# Shaping an antibody interface against a helix-turn-helix protein

The target is a helix-turn-helix domain protein from Rhodobacterales. Its binding site combines helical surfaces with neighboring loops, and the binder is an antibody Fv with heavy and light chains.

Target sequence: MDDCSLLTPRQLAAETGWPEKRIRKLISTRSIRFLKNGANFLLPHNAIQEYIARNMVEPSQGNETGDE

Starting Fv: VH: QVQLVESGGVVVQPGGSLRLSCAASGFTFSDYNMHWVRQAPGKGLEWVSLIRYDGGKKHYSDSVKGRFTISRDNSKNSLYLQMNSLRTEDTALYYCAKDGLPLGVPLYFAAWGQGTLVTVSS VL: QSVLTQPPSASGTPGQRVTISCSGSSASIGGSIVNWYQHLPGTAPKLLIYSNNKRPSGVPDRFSGSKSGTSASLAISGLQSEDEADYYCAALLRLWVSVFGGGTKLTVL

In silico complex, binder last:
Amino acid sequence: MDDCSLLTPRQLAAETGWPEKRIRKLISTRSIRFLKNGANFLLPHNAIQEYIARNMVEPSQGNETGDE
Amino acid sequence: QVQLVESGGVVVQPGGSLRLSCAASGFTFSDYNMHWVRQAPGKGLEWVSLIRYDGGKKHYSDSVKGRFTISRDNSKNSLYLQMNSLRTEDTALYYCAKDGLPLGVPLYFAAWGQGTLVTVSS
Amino acid sequence: QSVLTQPPSASGTPGQRVTISCSGSSASIGGSIVNWYQHLPGTAPKLLIYSNNKRPSGVPDRFSGSKSGTSASLAISGLQSEDEADYYCAALLRLWVSVFGGGTKLTVL
Repeated sequence: MDDCSLLTPRQLAAETGWPEKRIRKLISTRSIRFLKNGANFLLPHNAIQEYIARNMVEPSQGNETGDE
Repeated sequence: QVQLVESGGVVVQPGGSLRLSCAASGFTFSDYNMHWVRQAPGKGLEWVSLIRYDGGKKHYSDSVKGRFTISRDNSKNSLYLQMNSLRTEDTALYYCAKDGLPLGVPLYFAAWGQGTLVTVSS
Repeated sequence: QSVLTQPPSASGTPGQRVTISCSGSSASIGGSIVNWYQHLPGTAPKLLIYSNNKRPSGVPDRFSGSKSGTSASLAISGLQSEDEADYYCAALLRLWVSVFGGGTKLTVL
């Protein structure tokens, strides 16, 4: 299964160019999907894409500031 | 506006080699992962290859691995595909595609060129 | 055989709602983000839906996407003659490896 494509924070950082500290911060705030294995963490290969999709803020269509 | 213009598609014989080019404009090329996608006659779309924004990671579909090499020259805003040991099943329209966001991970194919036709036949 | 399975064809009449399915596995669709592409022959493919259900600017709101379990779906409401095209789902198999479904040829009757 592609679920065997689990990566440590260090491995995922090396593959994607994201800082390892940022990935570990997302784990600590439970903002990203991970597997806790004792003291260690593993992330699915697409965890960062899931995070991006969940946190995308779309621009306003009304061209308004939203204030008075 | 984003523009991607492929070139280099010609008729070649089986076993031959060919290099495709894609000229990019309208975005900061060096920030984005880039892809090649192809479509054989009467078939669907097939992802071929990806290169990371910095050239540091290259990946290939199993159908081309070992025969094709993707590369980029960020100073020239250009993407390349070196195709060796060509086979008749490599006959296709080859598209250059820009990844969606400058976030280091593959997301989606946000912009596409019009393609360049490669024909592999005797 | 594609990792992502789509019906090879679909049809509808103007004004109808048509859905196109994309079936995968826990490894392909269940664990990944699904995108959809429209391909009018003779033109470049066009991003239609990204991140499962989001539309890029310029795509009419009669196009919608959804994902549930190991399946994704593209719905086209108010079908129009210009919607006649090939439609592809796509997903990541692995971090760097993308795959398309086999494609669905939509005919507007």

Numbering is sequential along each chain. All structures are modeled, so every effect on binding is a prediction rather than a measurement.

At the start, heavy L103, V105 and L107 in CDR-H3 cover a patch formed by target T16, I48, Q49 and I52. Heavy R52 and K57 join light L95 and W96 around target E15. Each design modifies the incumbent, the best sequence so far.

## 1. Light I33V + L95V

Together, light I33V + L95V leave computed binding about level. In CDR-L1, residue 33 shifts from target Q49 to A53. In CDR-L3, the shorter residue 95 keeps target H45 but loses E15 and T16. New contacts elsewhere, including a hydrogen bond from the light L93 backbone to target H45, may compensate. The starting Fv remains the incumbent.

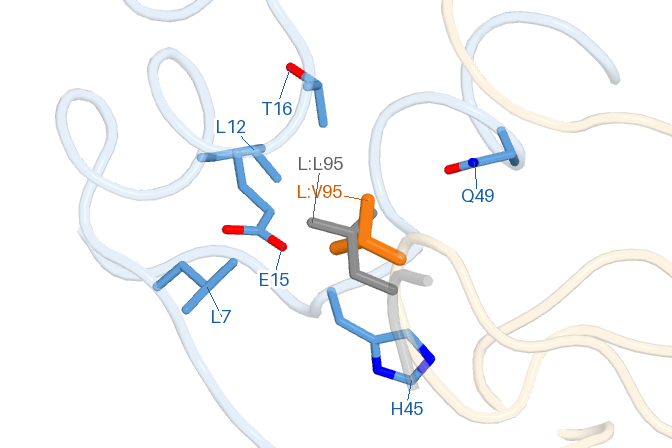
Light L95V is shown with the old side chain gray, the new one orange, and target residues, including E15, T16 and H45, blue. The close-ups each come from a single predicted structure, whose polar contacts are dashed; only those that persist from model to model count as bonds in the text.

## 2. Heavy R52S

Heavy R52S is predicted to impair binding. This CDR-H2 arginine hydrogen-bonds to the backbone of target A14 and E15, which serine is probably too short to reach. The variant has no reliable modeled pose, so that explanation is tentative. Arginine stays.

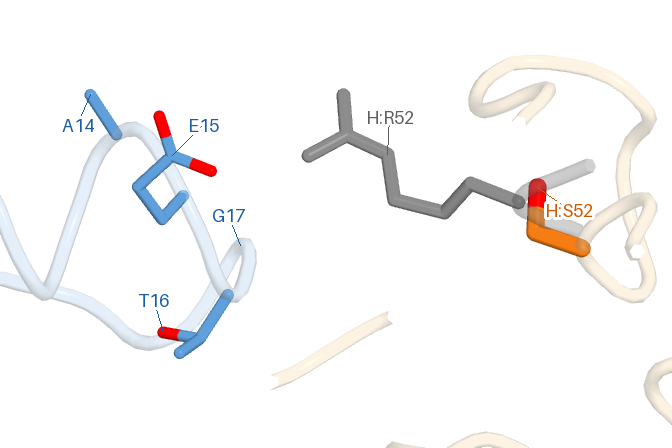
Heavy R52S is shown with target A14, E15, T16 and G17.

## 3. Light I33V

Alone, light I33V is computed to be roughly neutral. Valine rests against target Q49 as isoleucine does, suggesting that the extra carbon contributes little. The incumbent is unchanged.

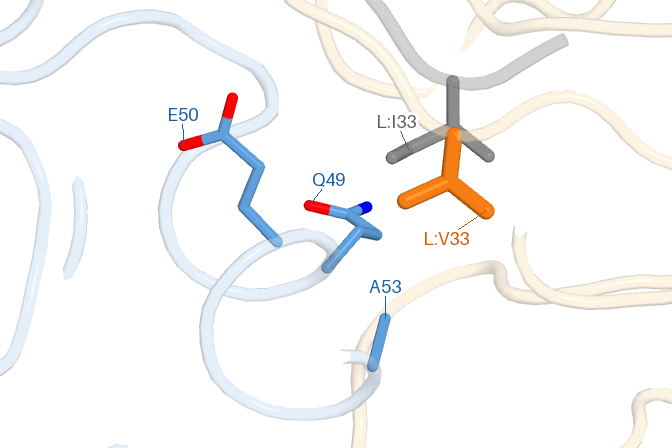
Light I33V appears beside target Q49, E50 and A53.

## 4. Light I33V + S51F

Light I33V + S51F comes out ahead in the prediction. In CDR-L2, serine only grazes target A53, whereas phenylalanine lies against I52, A53 and M56, a nonpolar patch suited to an aromatic ring. Light V33 makes only marginal contact. Since I33V alone is neutral, S51F probably supplies the gain. Both substitutions carry forward.

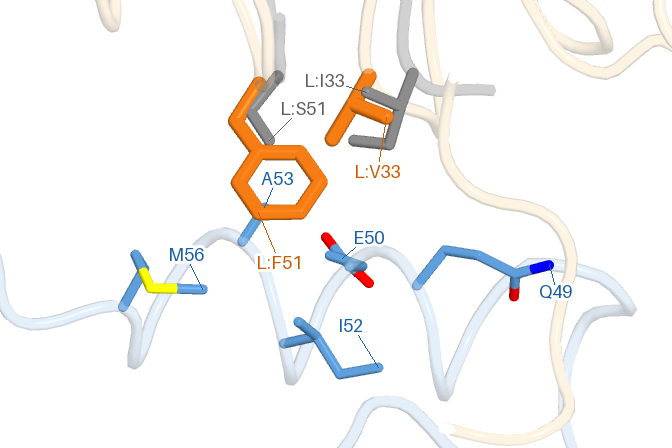
Light S51F and I33V are shown with target Q49, I52, A53 and M56.

## 5. Light S32G

With light S32G, computed binding goes up sharply. This CDR-L1 position gives up most of its contact with target N46, but backbone hydrogen bonds rearrange. Light A27 now bonds to target H45 and N46, and heavy L107 to target Q49, replacing bonds from light G31 and heavy P106. Glycine's small size and conformational freedom may let the loop settle more favorably. This design becomes the incumbent.

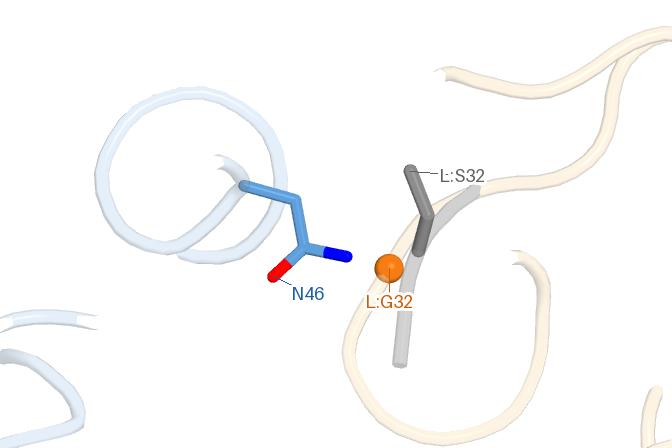
Light S32G appears next to target N46.

## 6. Light L93I

Light L93I makes no appreciable difference to predicted binding. Either residue hydrogen-bonds to target H45 through its backbone, which plausibly explains why the side chain's branching matters little. Leucine is retained.

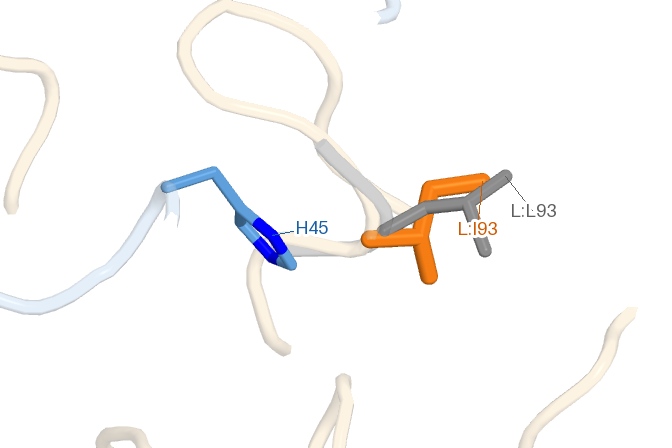
Light L93I is shown with target H45.

## 7. Light G32Q + V33L

The pair light G32Q + V33L is computed to be unfavorable. Glutamine hydrogen-bonds to target H45 and N46, and leucine reaches target A53 as well as Q49. However, the backbone bonds of light A27 and heavy L107 disappear, and the earlier pattern returns. That exchange may outweigh the added contacts, though neither substitution can be blamed separately. Neither is kept.

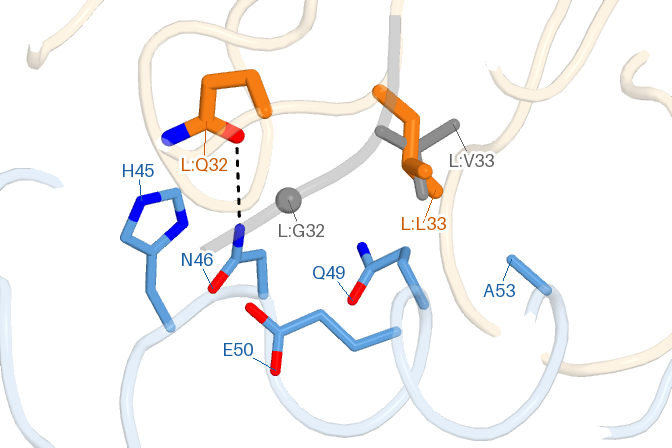
Light G32Q and V33L appear with target H45, N46, Q49 and A53.

## 8. Light W96S

Light W96S is predicted to stabilize the complex. Serine preserves this CDR-L3 position's hydrogen bond to target E15 while giving up tryptophan's packing. Heavy R52 and H59 now press against that glutamate, and H59 also hydrogen-bonds to it, although the heavy K57 salt bridge is lost. Removing the bulky ring may let polar partners gather around the carboxylate. The substitution joins the incumbent.

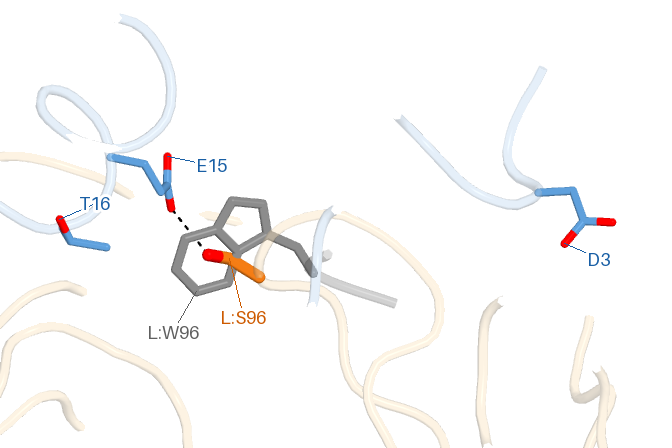
Light W96S is shown with target D3, E15 and T16.

## 9. Heavy V105L + light F51S

Heavy V105L + light F51S comes out far behind in the prediction and is dropped. In the incumbent, heavy V105 nestles among target T16, W18, I48, Q49 and I52, while light F51 covers target I52, A53 and M56. Leucine may crowd the first site, and serine may leave the second uncovered. With simultaneous changes and no dependable pose, the cause remains unresolved.

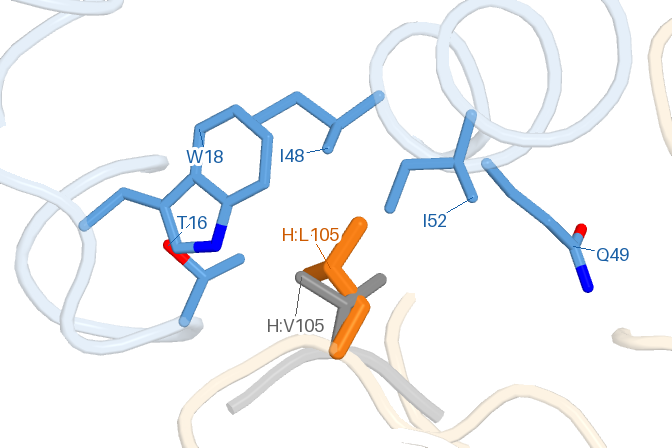
Heavy V105L appears with target T16, W18, I48, Q49 and I52.

## 10. Heavy L107G + light G32I

Computed binding goes down steeply with heavy L107G + light G32I. Glycine makes a backbone hydrogen bond to target Q49 but loses leucine's packing against Q49 and I52. Nearby, heavy L103 loses its hold on target W18 and I52. Light I32 merely brushes target N46. Lost CDR-H3 packing and a more constrained CDR-L1 could both contribute, and the incumbent stands.

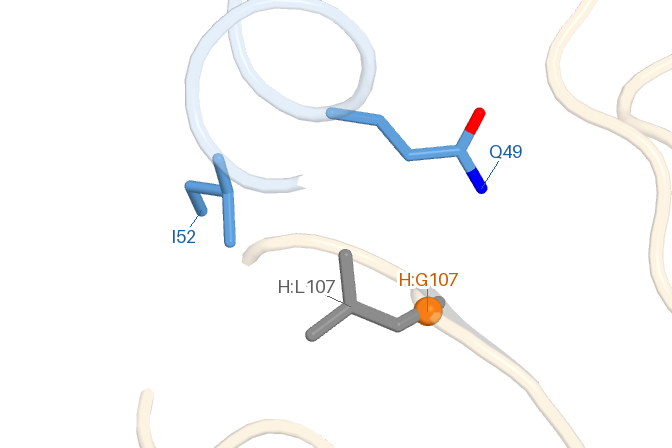
Heavy L107G is shown beside target Q49 and I52.

## 11. Light G32P

Light G32P is predicted to destabilize the complex greatly. Glycine has only glancing contact with target N46, Q49 and E50, so its value probably lies in the loop shape it permits. Proline's ring may forbid that shape, although the variant's placement is too uncertain to show this. Glycine stays.

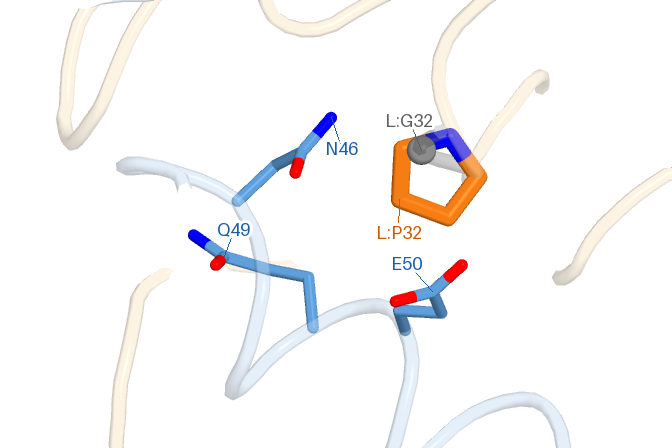
Light G32P appears with target N46, Q49 and E50.

## 12. Heavy Y53L

Heavy Y53L is computed to be strongly unfavorable and is set aside. The CDR-H2 tyrosine skims target T16 and G17, while leucine makes no consistent contact. Heavy R52 and H59 stop packing against target E15, though the heavy K57 salt bridge returns. The direct contacts hardly explain so large an effect, but the ring may brace its neighbors.

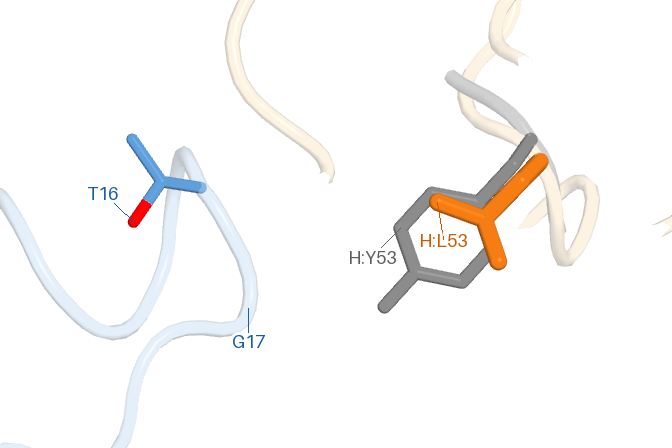
Heavy Y53L is shown near target T16 and G17.

## 13. Heavy G104S

The prediction puts heavy G104S behind the incumbent. This CDR-H3 position trades faint contact with target E15 and T16 for faint contact with I52. Adjacent heavy L103 loses its backbone hydrogen bond to target W18, and heavy R52 and H59 lose their packing against target E15. Even a small side chain may distort this turn. Glycine is retained.

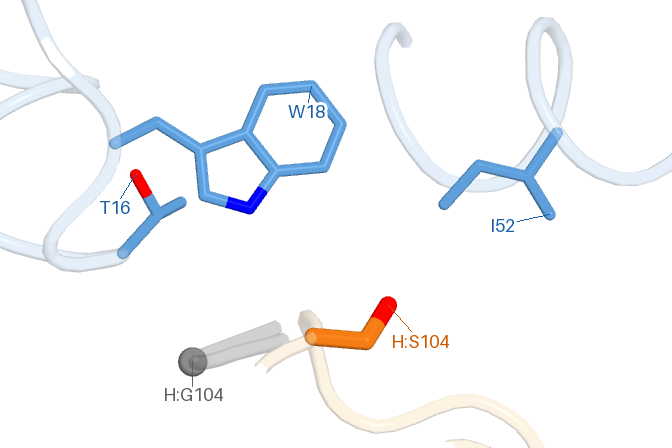
Heavy G104S appears with target T16, W18 and I52.

## 14. Light R94L

Light R94L is predicted to impair binding. Arginine lies at the fringe of target S5 and H45, whereas leucine settles against target E15 and I48. Other contacts shift: some form, but light A27 loses target C4, light F51 loses target I52, and heavy R52 no longer packs against target E15. Accommodating leucine may therefore compromise the wider fit. Arginine stays.

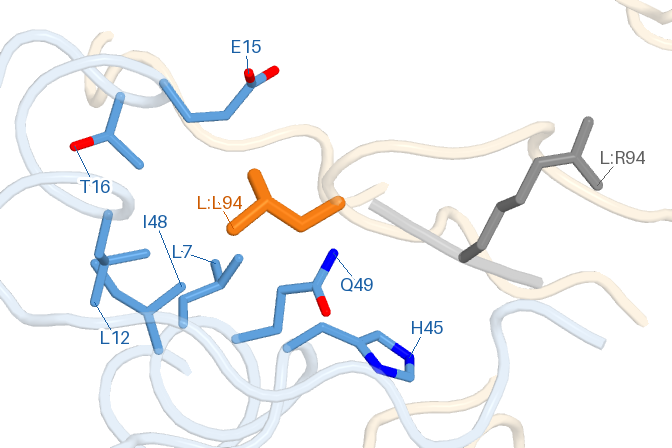
Light R94L is shown near target E15, H45 and I48, with the old binder laid onto the new pose.

## 15. Light K54Y + L92Q

For light K54Y + L92Q, computed binding goes down markedly. In the incumbent, light K54 leans on target M56, and light L92 on target N46 and Q49. A rigid ring at the first position or a polar amide at the second could upset that packing, but no trustworthy pose emerges to distinguish them. Both are discarded.

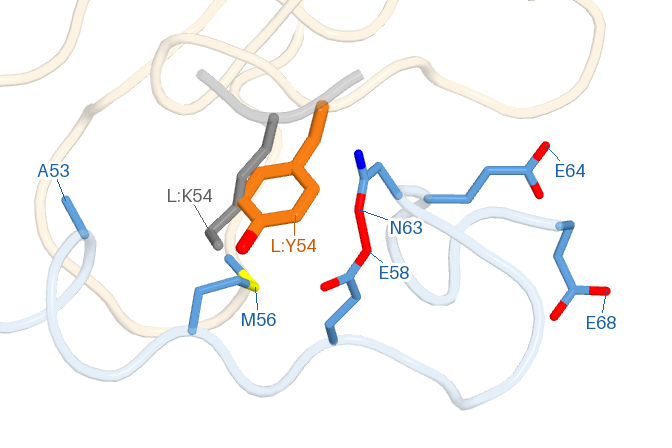
Light K54Y appears with target residues including A53, M56 and E58.

## What this target wants from a binder

The best design overall is design 8, which carries light S32G + I33V + S51F + W96S and comes out far ahead of the start, with a confidently predicted interface.

Final Fv: VH: QVQLVESGGVVVQPGGSLRLSCAASGFTFSDYNMHWVRQAPGKGLEWVSLIRYDGGKKHYSDSVKGRFTISRDNSKNSLYLQMNSLRTEDTALYYCAKDGLPLGVPLYFAAWGQGTLVTVSS VL: QSVLTQPPSASGTPGQRVTISCSGSSASIGGGVVNWYQHLPGTAPKLLIYFNNKRPSGVPDRFSGSKSGTSASLAISGLQSEDEADYYCAALLRLSVSVFGGGTKLTVL

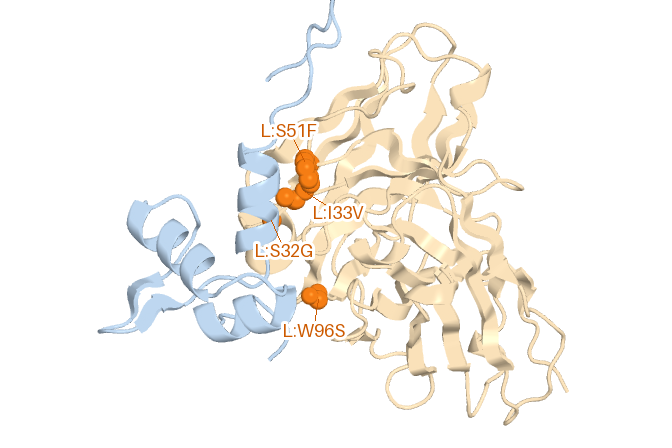
The final complex shows the target in pale blue, the binder in pale orange, and side chains that differ from the start as orange spheres.

The predictions favor nonpolar cover from target I48 to M56: aliphatic side chains at heavy L103, V105 and L107, extended by an aromatic ring at light F51. Light L92 and K54 add flanking contacts. Around target E15, they favor polar partners, with long-reaching heavy R52, heavy H59 and small light S96.

Loop shape appears to matter too. Glycine is preferred at light 32 and heavy 104, near backbone hydrogen bonds to target H45, N46 and W18. Conservative aliphatic exchanges are tolerated at light 33 and 93.

The predictions argue against adding side chains at those glycines, shortening heavy R52, or replacing heavy Y53 or light R94 with leucine. A residue with little direct contact may still support the interface, and a new contact must be weighed against those it displaces.